The target was a ClbS/DfsB family four-helix bundle protein from Demequina, possibly a single domain of it. Its site combined helices and loops, with aromatic and aliphatic side chains lying among charged and polar ones.

Target sequence: MVSSVVPAPHLSRRAARPYDEEAWPPPRSTSLISQGDARLDALLVHADAGRDRILGDAYLGRRTADVLTHLHAWHLLFFDWMDAEFAREEPDFPAPGYTWRDLTALNDALYMAHRHWTYPQARDLLIESHARMCALLRRLDDDRLFDTEARPWLGRESLAEVAHECLGNHYAWGEVVLAKAEAE

Starting binder, a 70-residue miniprotein: MKYKLTEEEYEEIKRLFEEEGLEETWFRVYLRELLLDKYGGEITPEELEEAIERLAREFIEWLEEERRRR

Predicted structure:
Amino acid sequence: MVSSVVPAPHLSRRAARPYDEEAWPPPRSTSLISQGDARLDALLVHADAGRDRILGDAYLGRRTADVLTHLHAWHLLFFDWMDAEFAREEPDFPAPGYTWRDLTALNDALYMAHRHWTYPQARDLLIESHARMCALLRRLDDDRLFDTEARPWLGRESLAEVAHECLGNHYAWGEVVLAKAEAE
Amino acid sequence: MKYKLTEEEYEEIKRLFEEEGLEETWFRVYLRELLLDKYGGEITPEELEEAIERLAREFIEWLEEERRRR
Repeated sequence: MVSSVVPAPHLSRRAARPYDEEAWPPPRSTSLISQGDARLDALLVHADAGRDRILGDAYLGRRTADVLTHLHAWHLLFFDWMDAEFAREEPDFPAPGYTWRDLTALNDALYMAHRHWTYPQARDLLIESHARMCALLRRLDDDRLFDTEARPWLGRESLAEVAHECLGNHYAWGEVVLAKAEAE
Repeated sequence: MKYKLTEEEYEEIKRLFEEEGLEETWFRVYLRELLLDKYGGEITPEELEEAIERLAREFIEWLEEERRRR
């Protein structure tokens, strides 16, 4: 998941302000969910149109389905982090056996674990895990979502920011990847 | 400044931004881990937060300048 590619001329426009909270408004749970819903719908329009495409340089020569399973896989990681929290344990972050410095290796492993799904299967899995994320977020109150100090494993980041990175922001990456492949 | 990134680290972070989607929230998480790996026996919590903020600003400024050069 973090194999997201920021648009080339503005690779990290939002990241030019990782440190300016006003320029990165934390979404409220309803806004977070509705933006995620809208981005998923837009993503799937592009994905359906190119469902049989091999993406070339836009995504490591992988399939359109592999974009969808990548997004799904990061939902599964999010659920693992929340399961650990609900059990009052510190999650393995981002994943068991991986640090954030191992991001490329983690993303390769997620690809290898999910590359066997067909496009219809990948699509269904993504829609299902998206709905599961939204249901989970609706159960959390705003205090839990926006607290920047409750989770030492996140440092000073909030759960809302993390959820956004697994929802609408990540789907936006998928749209960019698919658009780039279409233009090839 | 006392807590710095090497050129190799700048280039790797740039690659992660471009190829692996390291941005915004994940960038600060990444920096925290990197600084603790490099300086964990020395850096205080207050110094760590200051270094994360400073280095993130410096990296973004560097990246924007790289892009303006075309």

All structures and binding effects here came from computation, not experiment. Each mutant carried one edit to the working design, the best binder so far, and was compared with it. Edited positions belong to the binder, and their contact partners to the target.

## Mutant 1: Glu20→Ser

Glu20, in the first helix, packed against Leu103 and Thr104 and hydrogen-bonded to Thr104 and Asn107. With serine, predicted binding was about the same, and the edit was not kept. In a shifted pose, Ser20 still bonded to Asn107 and made backbone hydrogen bonds with His70 and His170, perhaps offsetting the lost contacts.

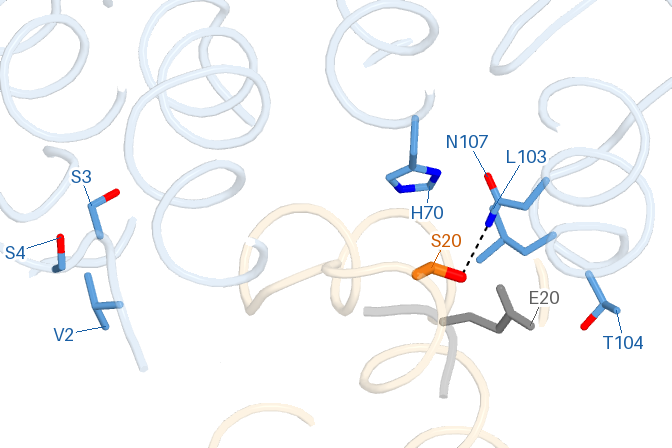
Glu20→Ser near target His70, Leu103, Thr104 and Asn107, with the old side chain gray, the new one orange and target residues blue. Dashes in these pictures mark polar contacts in a single prediction; the text follows the consensus of the predictions, so the two can differ.

## Mutant 2: Leu22→Glu

Leu22, in the loop after the first helix, rested against Leu103. The calculation strongly disfavored glutamate there. No reliable pose emerged, so the cause was uncertain, although a charge is a poor partner for a leucine.

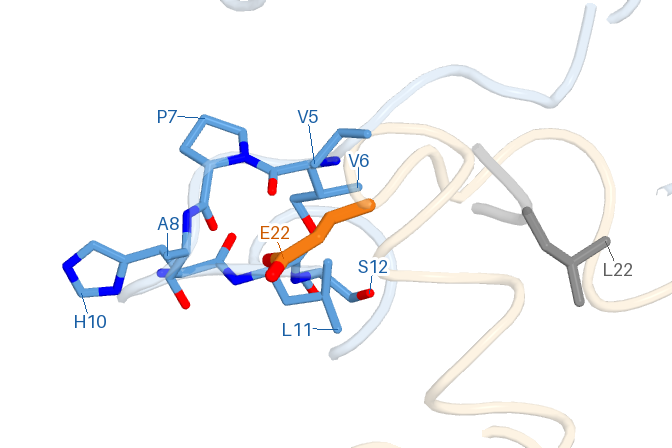
Leu22→Glu laid onto the earlier design's pose, with target Val5, Val6, His10 and Leu11.

## Mutant 3: Asp37→Phe

In the second helix, Asp37 formed a salt bridge with Arg101. The phenylalanine mutant was predicted to bind far worse and could not be placed with confidence. Removing the arginine's negative partner was a plausible cause.

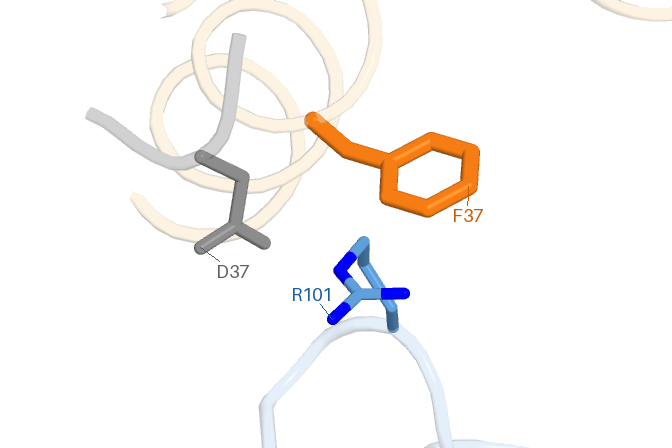
Asp37→Phe with target Arg101.

## Mutant 4: Leu16→Gln

Leu16, in the first helix, only grazed Leu103 and Thr104. Glutamine was heavily disfavored by the calculation, and the binder's placement became uncertain. Such faint contacts did not explain the loss; the leucine may have supported the binder's own fold.

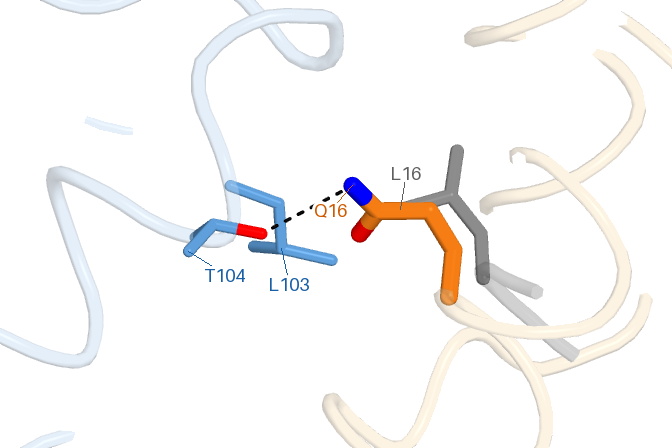
Leu16→Gln with target Leu103 and Thr104.

## Mutant 5: Glu23→Gly

The loop residue Glu23 hydrogen-bonded to Asn169 and lay near the like-charged Glu165. The calculation favored glycine, and this mutant became the working design. The pose shifted, Gly23 scarcely met either residue, and binder Thr25 gained a hydrogen bond to Glu165. Relief of repulsion and a more flexible loop may both have helped.

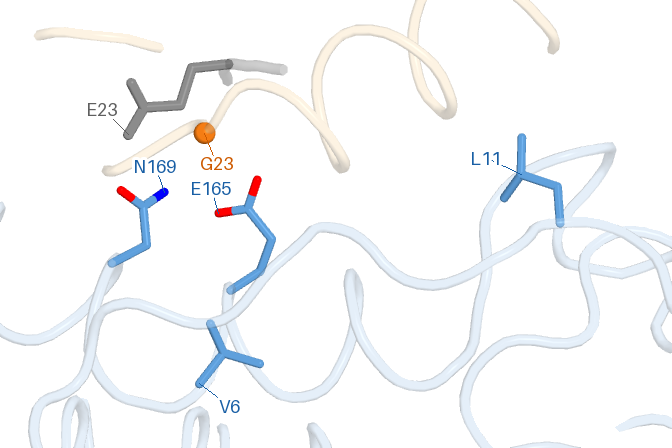
Edit Glu23→Gly with target Glu165 and Asn169.

## Mutant 6: Gly21→Pro

Gly21, in the same loop, brushed His170 and Trp173. With proline the binder was predicted to bind worse, so glycine stayed. Pro21 packed on Trp173, but the pose moved, and hydrogen bonds from binder Arg15 to Thr104 and binder Thr25 to Glu165 were lost. The rigid ring probably constrained the loop unfavorably.

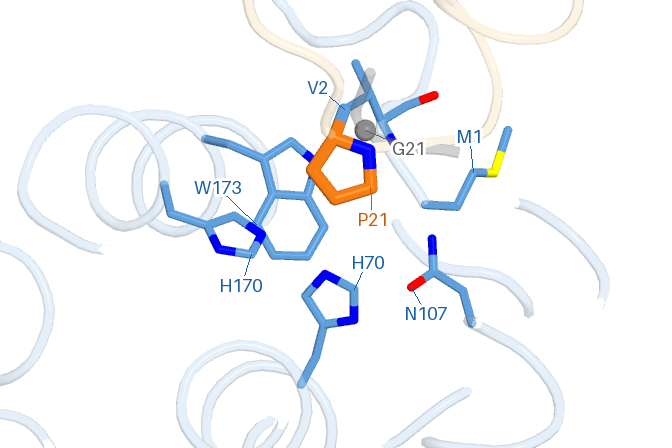
Gly21→Pro with the old binder laid onto the new pose, near target His70, His170 and Trp173.

## Mutant 7: Phe17→Glu

In the working design, Phe17 of the first helix made only glancing contact with Trp173. The calculation was indifferent to glutamate, and the edit was set aside. Glu17 touched Trp173 just as lightly, suggesting that this position contributed little to the interface.

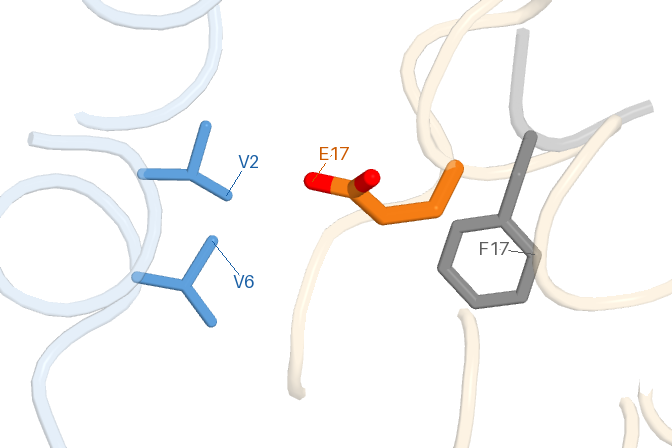
Phe17→Glu with target Val2 and Val6.

## Mutant 8: Val29→Phe

Val29, in the second helix, packed against Phe93 and Trp100. The phenylalanine mutant was predicted to bind better and became the working design. Phe29 kept both partners and also reached Leu154, Glu157 and Val162, while binder Glu33 gained a hydrogen bond to Thr99. The ring probably filled largely hydrophobic space that valine had left open, outweighing some packing lost elsewhere.

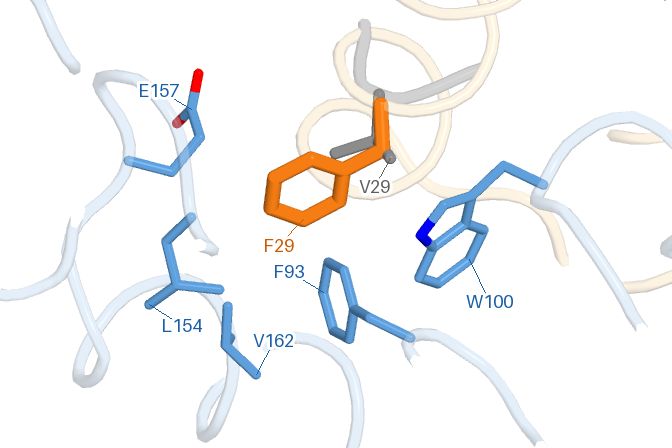
Val29→Phe with target Phe93, Trp100, Leu154, Glu157 and Val162.

## Mutant 9: Gly21→Ala

Gly21 still lay at the fringe of His170 and Trp173. Alanine left predicted binding essentially unchanged and was not adopted. Ala21 packed on Trp173, while binder Glu18 lost its backbone hydrogen bond to that residue. Since proline had also reached Trp173, this packing alone appeared to offer no net gain.

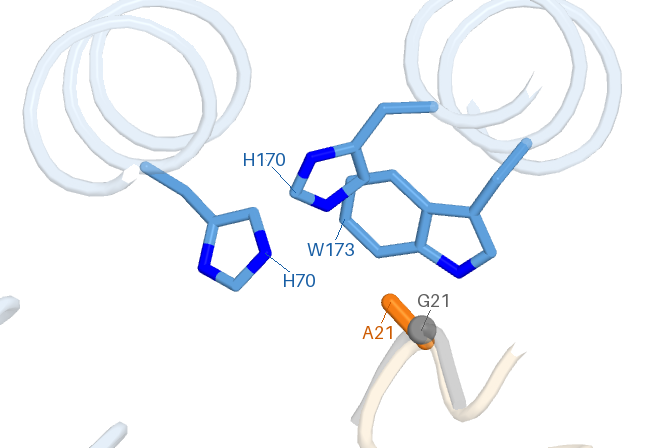
Gly21→Ala with target His70, His170 and Trp173.

## Mutant 10: Thr25→Asn

Near the start of the second helix, Thr25 packed against Glu157, Glu161 and Glu165, bonding to Glu165 through both side chain and backbone. Asparagine was predicted to bind much worse. It kept the backbone bond and found another to the backbone of Glu161, but lost the side-chain bond to Glu165 and the packing on Glu157. Threonine's hydroxyl and compact branch apparently fitted this acidic patch better.

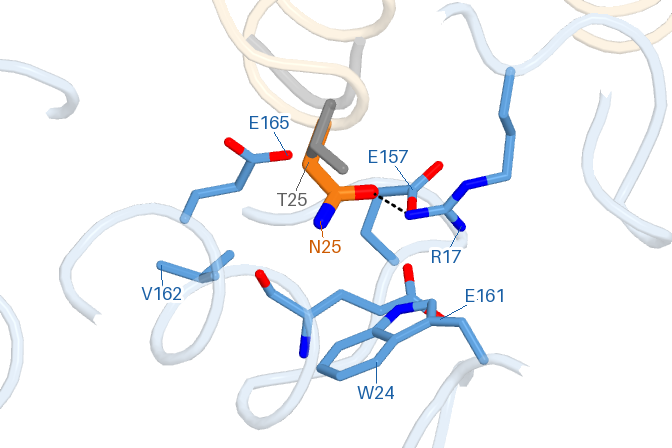
Thr25→Asn with target Glu157, Glu161, Val162 and Glu165.

## Mutant 11: Leu22→Trp

By this stage the loop residue Leu22 only skimmed Leu103. The calculation disfavored tryptophan by a wide margin. Trp22 packed on Leu103, but the pose shifted and binder Thr25 lost its packing on Glu161. With the glutamate result, this suggested a need for a nonpolar side chain of moderate size.

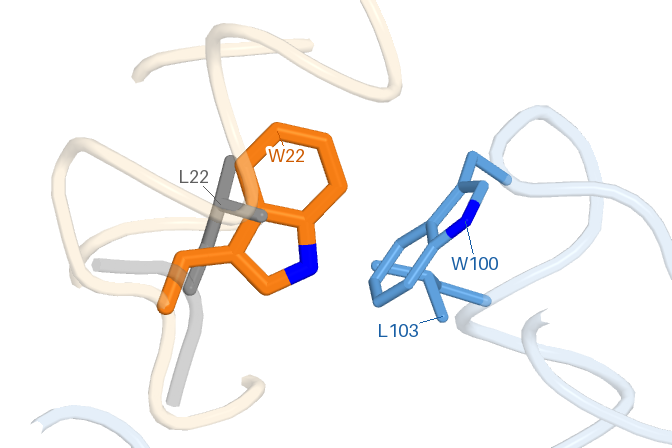
Leu22→Trp with target Trp100 and Leu103.

## Mutant 12: Glu18→Phe

Glu18, in the first helix, made a backbone hydrogen bond with Trp173. The phenylalanine mutant was predicted to bind worse. That bond disappeared, and Phe18 merely brushed Pro18 and Trp173 of the target. The larger side chain may have disturbed the backbone's approach without adding useful packing.

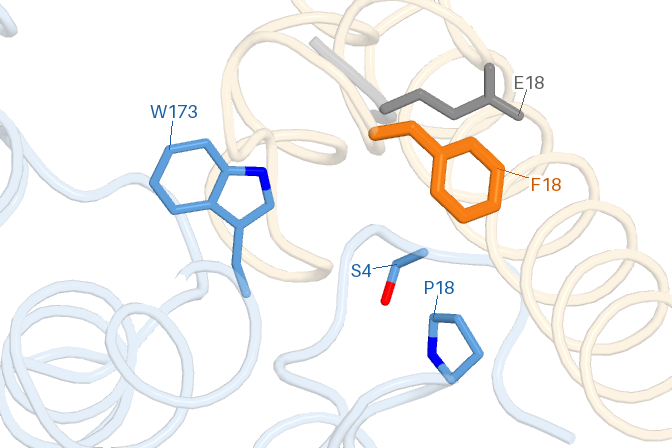
Glu18→Phe with target Ser4, Pro18 and Trp173.

## Mutant 13: Glu19→His

Glu19, in the first helix, lightly touched Tyr59, Leu60 and Trp173. Histidine was neither favored nor disfavored by the calculation, and glutamate stayed. His19 packed on Leu60, while binder Glu33 lost packing on Thr99, so small changes may have canceled.

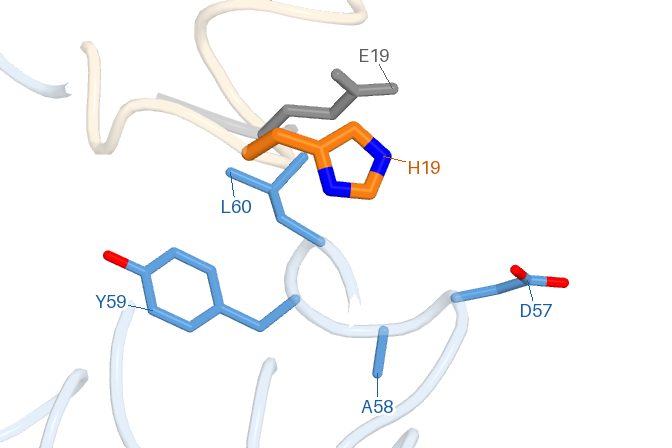
Glu19→His with target Tyr59 and Leu60.

## Mutant 14: Arg67→Glu

Arg67, late in the third helix, had no persistent target contact. Reversing its charge made no real difference to predicted binding, and the edit was dropped. Glu67 just reached Val5, and binder Phe17 and Leu63 gained contacts with Leu11. This region near the target's N-terminus seemed peripheral.

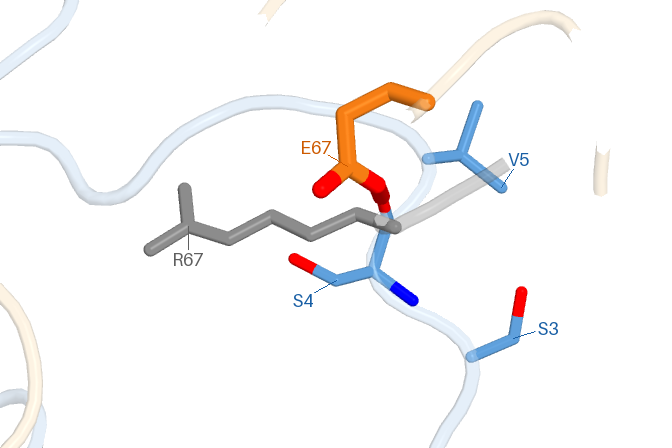
Arg67→Glu with target Ser3, Ser4 and Val5.

## Mutant 15: Leu34→Phe

Leu34, in the second helix, lay against Arg101. The phenylalanine mutant was predicted to bind about equally well and was not carried forward. Phe34 packed on the same arginine, and binder Glu49 gained a salt bridge with Arg156. Either nonpolar side chain seemed adequate to cover Arg101.

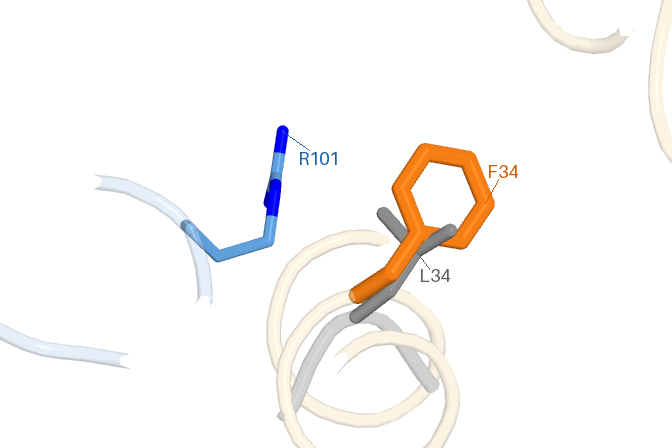
Leu34→Phe with target Arg101.

## Mutant 16: Trp26→Phe

Trp26, in the second helix, sat among Trp74, Trp81, Trp100, Val162, Glu165 and Cys166. Phenylalanine was favored by the calculation and entered the working design. Phe26 retained all these partners, and binder Gly23 gained a backbone hydrogen bond to Glu165. The smaller ring may have fitted the pocket more comfortably, letting the loop settle against the target.

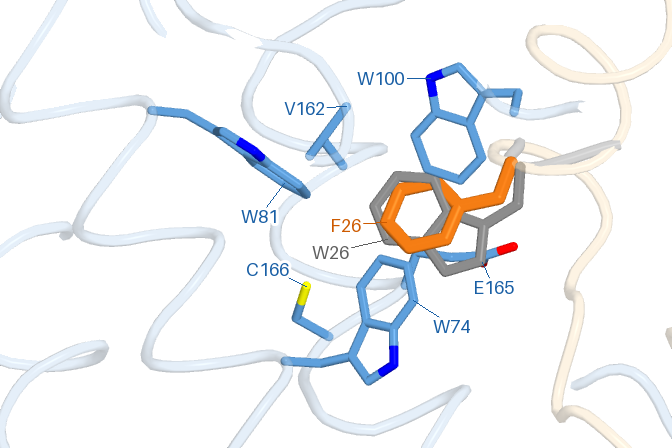
Trp26→Phe with target Trp74, Trp81, Trp100, Val162, Glu165 and Cys166.

## Mutant 17: Gly23→Lys

Gly23 now bonded to Glu165 through its backbone. Lysine was predicted to bind worse, so glycine remained. Lys23 packed on Asn169 and Trp173, but the backbone bonds from binder positions 23 and 24 to Glu165 were lost. Glycine had now outperformed long side chains of both charges, suggesting that small size or backbone freedom mattered more than charge alone.

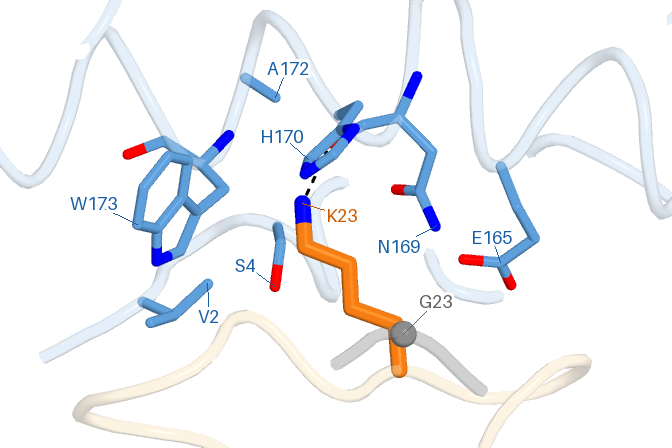
Gly23→Lys with target Glu165, Asn169, His170 and Trp173.

## Mutant 18: Glu19→Ile

Glu19 remained in faint contact with Tyr59, Leu60 and Trp173. With isoleucine, predicted binding held steady, and the edit was not retained. Like histidine, Ile19 packed on Leu60, a contact that seemed to add little.

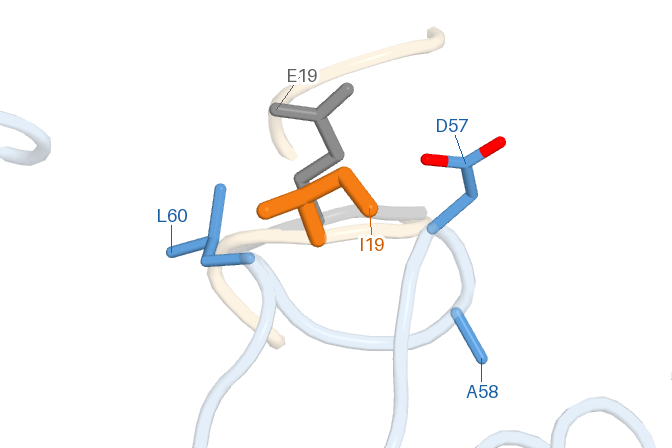
Glu19→Ile with target Asp57, Ala58 and Leu60.

## The final design

The best design overall combined Glu23→Gly, Val29→Phe and Trp26→Phe. It was predicted to bind far better than the starting binder, with a confidently modeled interface.

Final sequence: MKYKLTEEEYEEIKRLFEEEGLGETFFRFYLRELLLDKYGGEITPEELEEAIERLAREFIEWLEEERRRR

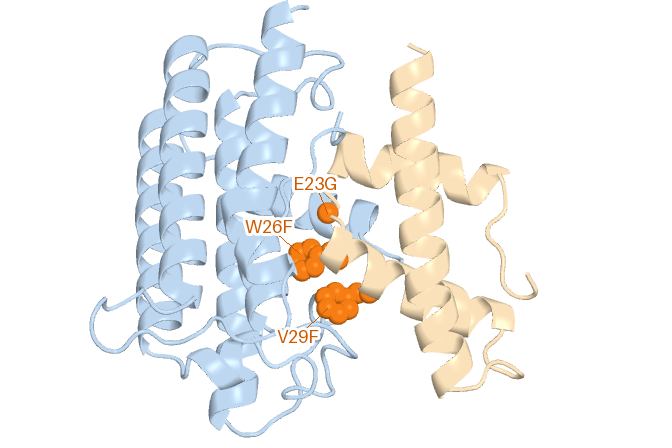
The whole final complex, with the target pale blue, the binder pale orange and side chains that differ from the start as orange spheres.

The predictions favored an interface carried by the binder's second helix and the preceding loop. Phenylalanine suited position 26, in the pocket lined by target Trp74, Trp81 and Trp100, and position 29, against Phe93, Trp100 and Leu154. Thr25 suited the acidic patch, while glycine at 23 accompanied backbone bonding to Glu165. Asp37 supplied a negative partner for Arg101, and Glu33 bonded to Thr99 and Trp100, although position 33 was never varied.

The calculations also favored keeping leucine at binder positions 16 and 22 and glutamate at 18. They argued against proline at 21, charge or great bulk at 22, long charged side chains at 23, asparagine at 25, and phenylalanine at 18 or 37. Positions 17, 19, 20, 34 and 67 tolerated the edits tried. Extra contact at the rim, on target Leu60 or Trp173, brought no predicted gain; the calculations rewarded well-sized rings in the aromatic pocket and a loop free to approach Glu165.